How does a protein grip a surface where charged side chains and exposed backbone lie among small greasy patches? Burying a polar group costs it its water, so a binder has to offer a partner in return. Our target was the large ribosomal subunit protein uL24 from Planctomycetota, and our binder was a nanobody.

The target sequence: MNFRINDEVIVISGASKGHQGKIIKIDRDAKKVIVEGAAKVWKHVRQSQKNPQGGRLSKEMPISASNVMIVDPSTGKPSRIGLRFLQDGSKERFAKQSGTSLGQVSPAKSSRAAK

The starting nanobody: QVQLVESGGGLVQPGGSLRLSCAASGSIISLNLMGWYRQAPGKQRELVAHISRNGYTYYADSVKGRFTISRDNAKNTVYLQMNSLKPEDTAVYYCNEFRLLDDDDDDDGVSGLDSWGQGTQVTVSS

Predicted complex (target, then binder):
Amino acid sequence: MNFRINDEVIVISGASKGHQGKIIKIDRDAKKVIVEGAAKVWKHVRQSQKNPQGGRLSKEMPISASNVMIVDPSTGKPSRIGLRFLQDGSKERFAKQSGTSLGQVSPAKSSRAAK
Amino acid sequence: QVQLVESGGGLVQPGGSLRLSCAASGSIISLNLMGWYRQAPGKQRELVAHISRNGYTYYADSVKGRFTISRDNAKNTVYLQMNSLKPEDTAVYYCNEFRLLDDDDDDDGVSGLDSWGQGTQVTVSS
């Protein structure tokens, strides 16, 4: 899973299909993400010092990372994320649909630059 | 398929305003992404703005703060309010509707189906 916090994404399936927002949390082990405003549920919480109001609170629930796609910054449309190594050996994410870079994920390493 | 009809283009002086409309008809589904793209002569079509069904808006950097996209789901219409227009905004403006497909995704990056309008000319000249 190649998502990062603050990625612009759209939900492509499930109950939140069509919802667009930013990723606010990532669980890489469960392969789930939390998208701002998506998959909201009401939870009953007991009154406490941490939650003095108590009662029903709205909360974004994790959704499967397979149910979201990046919004391609060049085309404005949903795209899968690709990874590629640049000529200097650095690694970046890119939107597969347009080839547009989504930013570097690791610096150059000599072991990747030379074969 | 959806039919898209743009209107509201025209000739305007720099600093002026125009409001584009795109009315959608035909086979309407519950979940879509609607937006505006533009193409100037000799250039590729580029995103201007889009709006999701839940009203989340996304703008190209070149138009942020000047353009506002909105939609009226009861009328199946999307609007683009263009303020502070510049000569570089001159282009044919196209309405787009992008339908999200269930479980038909593949590795080429296509996750839906596009419908395009015929375009409306916007010309900003002194």

Numbering runs sequentially along each chain, not by an antibody scheme. Every structure and binding outcome here was computed, with no experimental measurement behind it. A script chose the swaps, always in the nanobody, and each variant was built on and compared with the incumbent, the best design so far.

We began with I28->D in CDR1 and G109->Y in CDR3. I28 had no steady contact, and G109 grazed target M69, P78 and S79. Binding was expected to increase greatly, and this variant became the incumbent. D28 still lacked a partner and Y109 only brushed target Q97. Elsewhere, binder Y58 gained packing on target V71 and binder D108 a salt bridge to target K96, while binder N54 lost its hydrogen bond to target H19. The benefit may have been indirect, and neither swap could claim it alone.

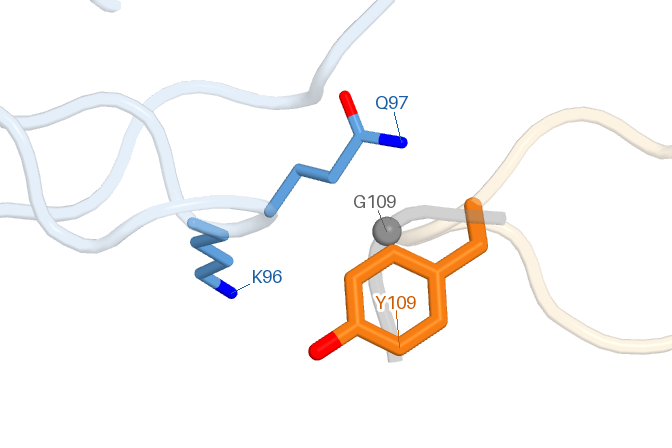
G109->Y is shown with target K96 and Q97, with the old side chain gray, the new one orange and target residues blue. Each close-up shows one of several predicted models, with close polar atoms joined by dashes; the text goes by what most predictions agree on, which may be fewer bonds.

Next came L33->S in CDR1 and N54->A in CDR2. L33 had skimmed target I10, Q20 and G76; N54 had packed on target H19 and hydrogen-bonded to the Q20 backbone. According to the prediction, the pair made the binder far worse at holding the target. No reliable pose emerged. Alanine cannot supply that hydrogen bond, though shrinking L33 may also have mattered.

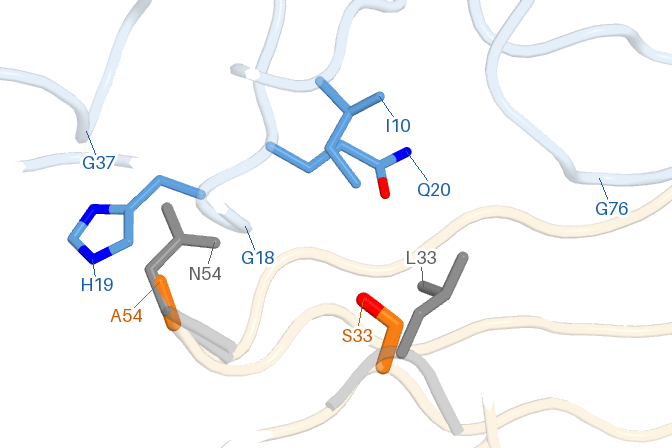
N54->A and L33->S are overlaid on the incumbent's pose near target I10, H19, Q20 and G76.

Then R53->K in CDR2 joined F98->Y and D108->T in CDR3. R53 had lain against target G18 and H19, hydrogen-bonding to the K17 and G18 backbone. F98 had packed on target K77 and P78, and D108 had paired with target K96. Introducing these swaps increased predicted affinity, and all three were carried into the new incumbent. Y98 kept the same packing, K53 lost the bond to K17, and T108 gave up the salt bridge, barely reaching target R80. Binder V110 also left target M69 and P78. These contacts did not explain the gain.

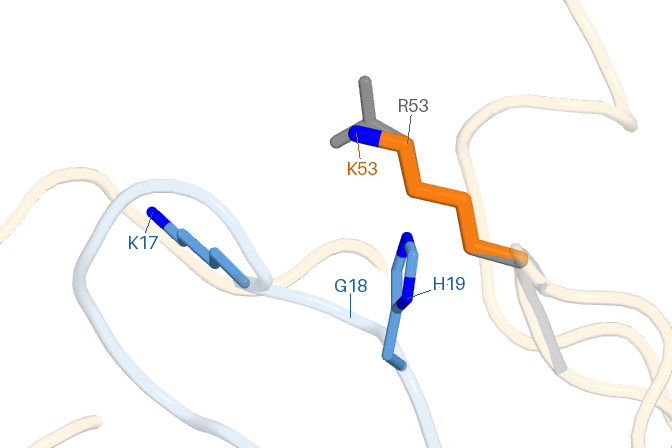
R53->K is shown beside target K17, G18 and H19.

Another variant combined Y58->W in CDR2 with V110->L in CDR3. Y58 had rested on target E8 and V71, and V110 on target I12. The computed verdict was severe impairment. The pose shifted, leaving W58 just brushing target E8, Q20 and P73, and L110 against target M69. Perhaps the larger side chains could not fit the original arrangement.

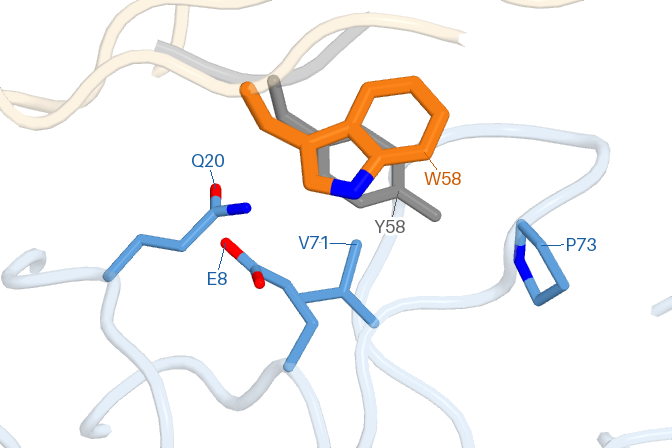
Y58->W is shown with target E8, Q20, V71 and P73.

S52->Q and Y56->M in CDR2 came with D102->E in CDR3. S52 had touched target Q20; Y56 had hydrogen-bonded to target E8 while covering E8, Q20 and G21; D102 had formed a salt bridge with target K17. The predicted outcome for engagement was a large loss, with no dependable placement. Methionine lacks tyrosine's ring and hydroxyl, which was one plausible cause among the three.

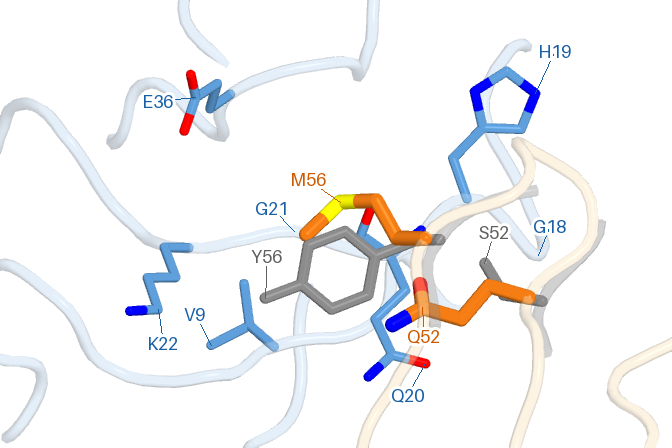
Y56->M and S52->Q are laid onto the incumbent's pose near target Q20, G21 and K22.

S52->R was paired with N54->D. S52 had sat against target Q20, and N54, packed on target H19, by now hydrogen-bonded to the backbone of both Q20 and G37. Computationally, this variant bound very unfavorably compared with the incumbent, and its pose was uncertain. Aspartate keeps asparagine's size but cannot donate to a backbone carbonyl, and arginine may have crowded the site.

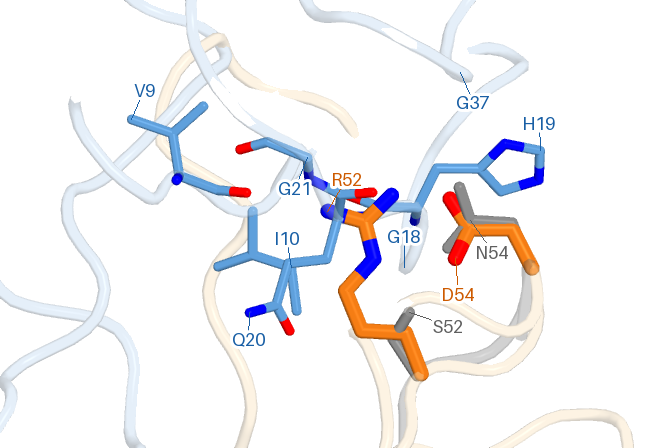
N54->D and S52->R are overlaid on the incumbent's pose around target H19, Q20 and G37.

With N54->H and Y56->Q, the swaps fell on the binder's backbone-bonding amide and its ring over target E8, Q20 and G21. Binding was expected to decrease sharply. The model found no convincing complex, possibly because two neighboring sets of hydrogen bonds were disturbed together.

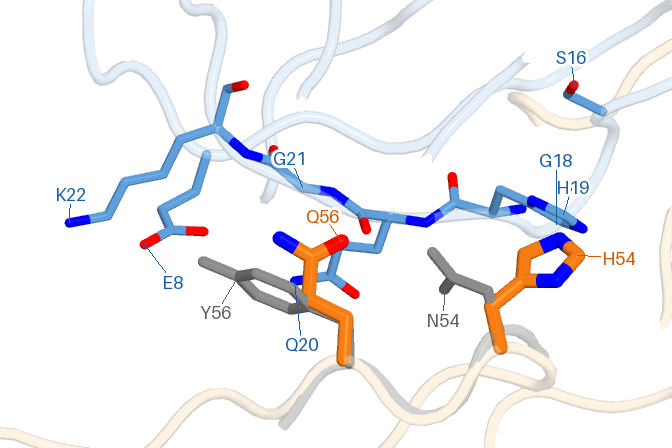
Y56->Q and N54->H are placed on the incumbent's pose beside target E8, H19, Q20 and G21.

We then saw H50->S in CDR2 and N96->D in CDR3. H50 had bridged target Q20 and the G76 backbone, packing and hydrogen-bonding at both, while N96 had hydrogen-bonded to target K77. The prediction made this binder much worse at holding on, without a trustworthy pose. Aspartate might seem to suit a lysine, but serine was probably too short to bridge, and the two effects could not be separated.

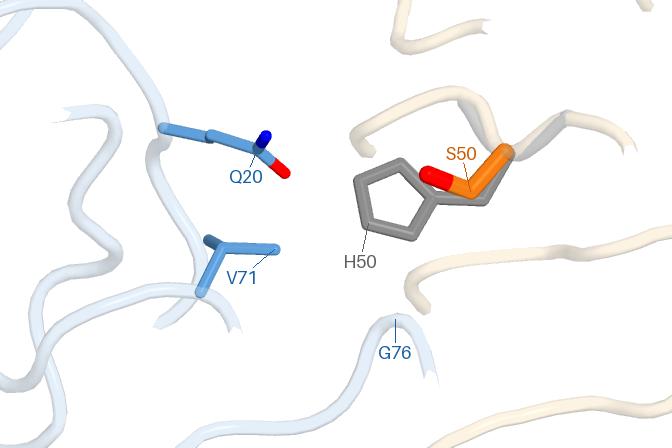
H50->S is overlaid on the incumbent's pose with target Q20, V71 and G76.

Within CDR3, Y98->T and T108->N changed the ring on target K77 and P78 and a residue that scarcely met target R80. Introducing them greatly decreased predicted affinity, and no pose was well supported. The missing ring was the likelier cause, since aromatic faces pack well against proline and lysine's hydrocarbon stem.

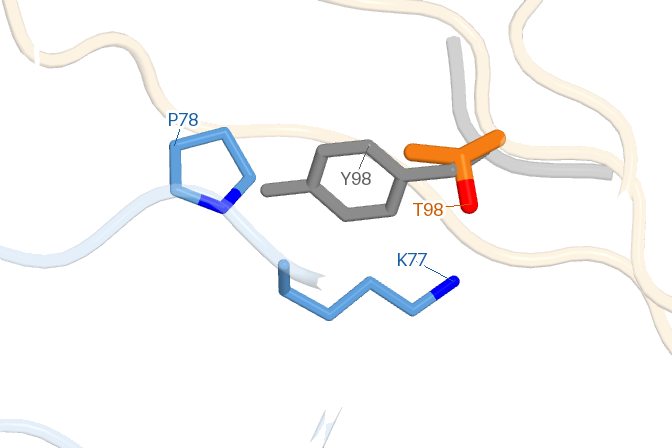
Y98->T is laid onto the incumbent's pose beside target K77 and P78.

Y56->Q returned, accompanied by D103->Y in CDR3. Y56 had covered target E8, Q20 and G21, whereas D103 had only grazed target S13. The modelled verdict was impairment. Q56 retained just the packing on Q20, and Y103 brushed target K17. Binder K53 lost packing on target H19 but bonded to the K17 backbone, binder N54 bonded to H19, and binder L47 met target T75. These gains apparently did not repay the lost ring and its bond to E8. Because a pose survived here, N54->H looked more suspect in the earlier pairing.

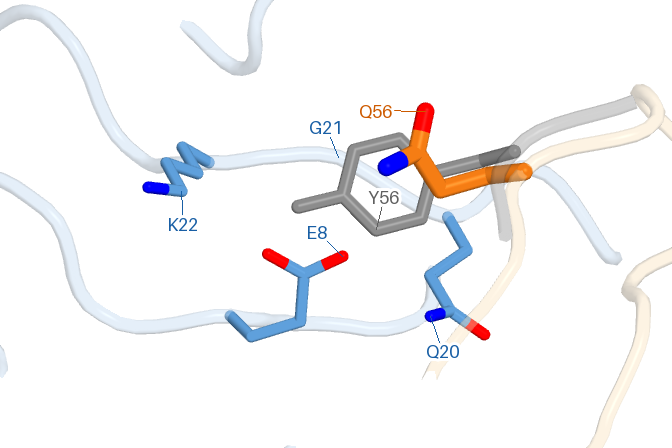
Y56->Q is shown with target E8, Q20, G21 and K22.

N54->G arrived with Y98->F and T108->D, altering the contacts to target H19, Q20 and G37, to K77 and P78, and marginally to R80. The computed outcome was a heavy loss, with no settled pose. F98 and D108 had both served in an earlier incumbent, so suspicion fell on removing the asparagine side chain.

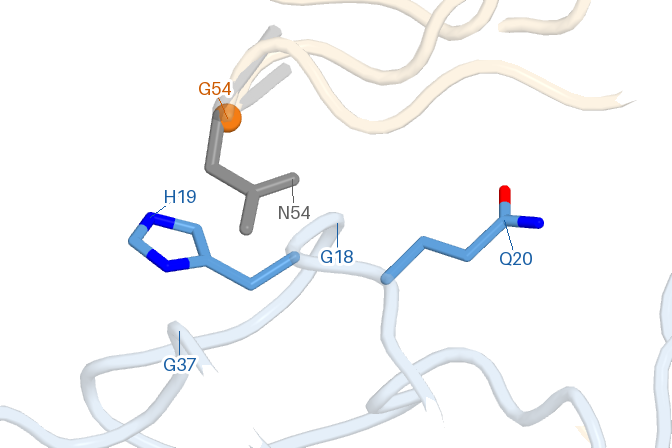
N54->G is overlaid on the incumbent's pose near target G18, H19, Q20 and G37.

H50->N and Y58->L in CDR2 were combined with L100->M in CDR3. H50 had linked target Q20 and G76, Y58 had touched target E8 and V71, and L100 had leaned on target K17. Computationally, the variant bound unfavorably against the incumbent. N50 kept only the bond to the G76 backbone, and L58 only the contact with E8. M100 added target I10 and I12, but that hydrophobic packing seemingly failed to offset the CDR2 losses.

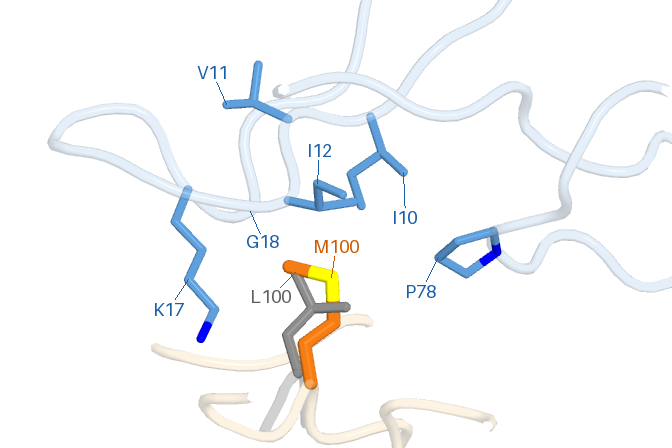
L100->M is shown among target I10, I12, K17 and P78.

Y56->T and V110->L replaced the ring bonded to target E8 and the valine on target I12. Binding was expected to fall steeply, and no credible complex formed in the model. Threonine has a hydroxyl but probably lacked the reach. L110, present in an earlier setback too, may have contributed.

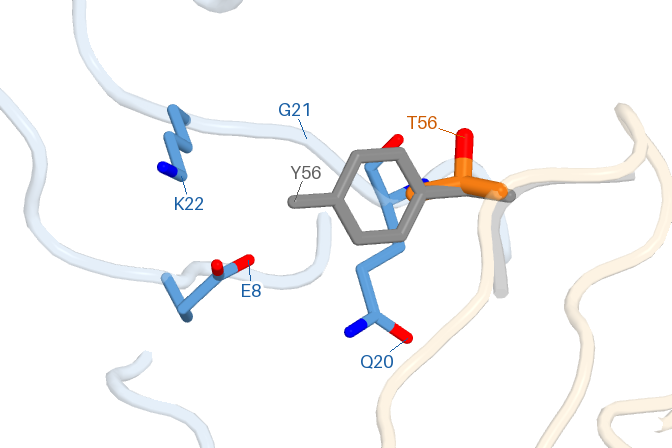
Y56->T is placed on the incumbent's pose with target E8, Q20, G21 and K22.

N54->Q and Y98->Q put glutamine where the binder had met the target's Q20 and G37 backbone and its K77 and P78. By the prediction, the binder held the target far less well, and its position was unresolved. An extra methylene could have misplaced the amide at 54, while 98 lost its flat packing surface.

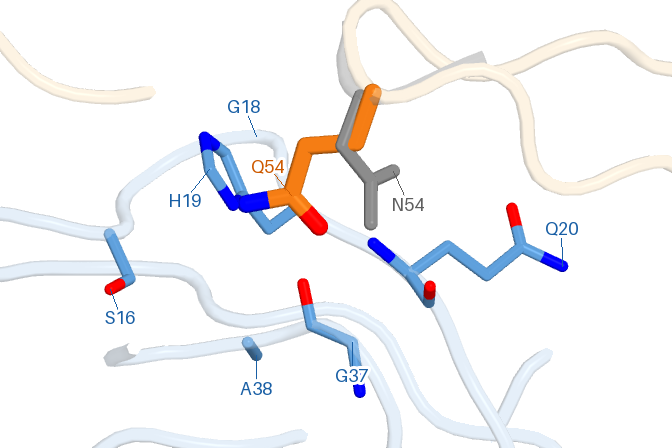
N54->Q is overlaid on the incumbent's pose near target H19, Q20 and G37.

N54->E was tried alongside Y98->F and T108->D, again changing the residues facing target H19, Q20 and G37, K77 and P78, and R80. Introducing them lowered predicted affinity substantially and left no reliable pose. Glutamate is longer than asparagine and offers no side-chain donor, a plausible problem, although position 54 was never changed alone.

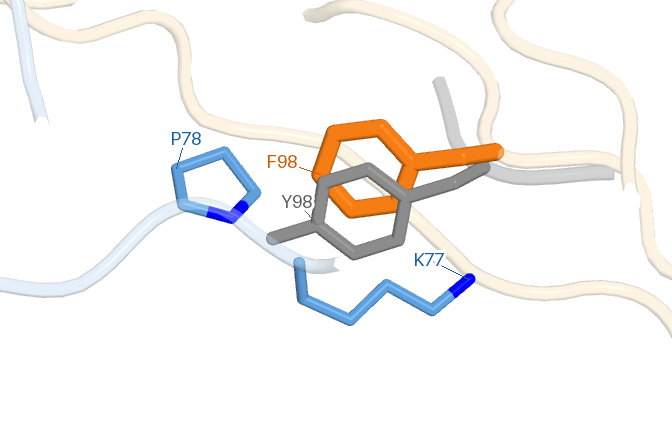
Y98->F is laid onto the incumbent's pose beside target K77 and P78.

The best design overall was therefore the third variant, carrying I28->D, R53->K, F98->Y, D108->T and G109->Y. It was predicted to bind far better than the start, with moderate confidence in its interface.

Its sequence: QVQLVESGGGLVQPGGSLRLSCAASGSDISLNLMGWYRQAPGKQRELVAHISKNGYTYYADSVKGRFTISRDNAKNTVYLQMNSLKPEDTAVYYCNEYRLLDDDDDDTYVSGLDSWGQGTQVTVSS

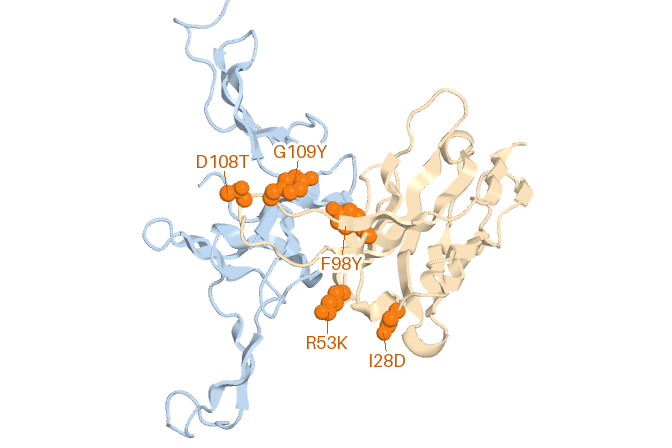
The final complex is shown with the target pale blue, the binder pale orange and the changed side chains as orange spheres.

So what did this target want? The predictions favored a closely fitted CDR2: histidine at 50 spanning target Q20 and G76, a small serine at 52, asparagine at 54 bonding to target backbone, and tyrosines at 56 and 58 over target E8. In CDR3 they favored an aromatic at 98 against target K77 and P78, and valine at 110 on target I12. Around that core, binder D102 paired with target K17, binder Y37, N96 and D114 met target K77, and binder Y37 also held target T75.

With the caution that swaps always came in groups, the predictions argued against replacing N54, shortening H50, giving up the rings at 56 or 98, and adding bulk at 52, 58 or 110. They favored leaving that core's hydrogen bonds and ring packing intact and exploring positions at its edge.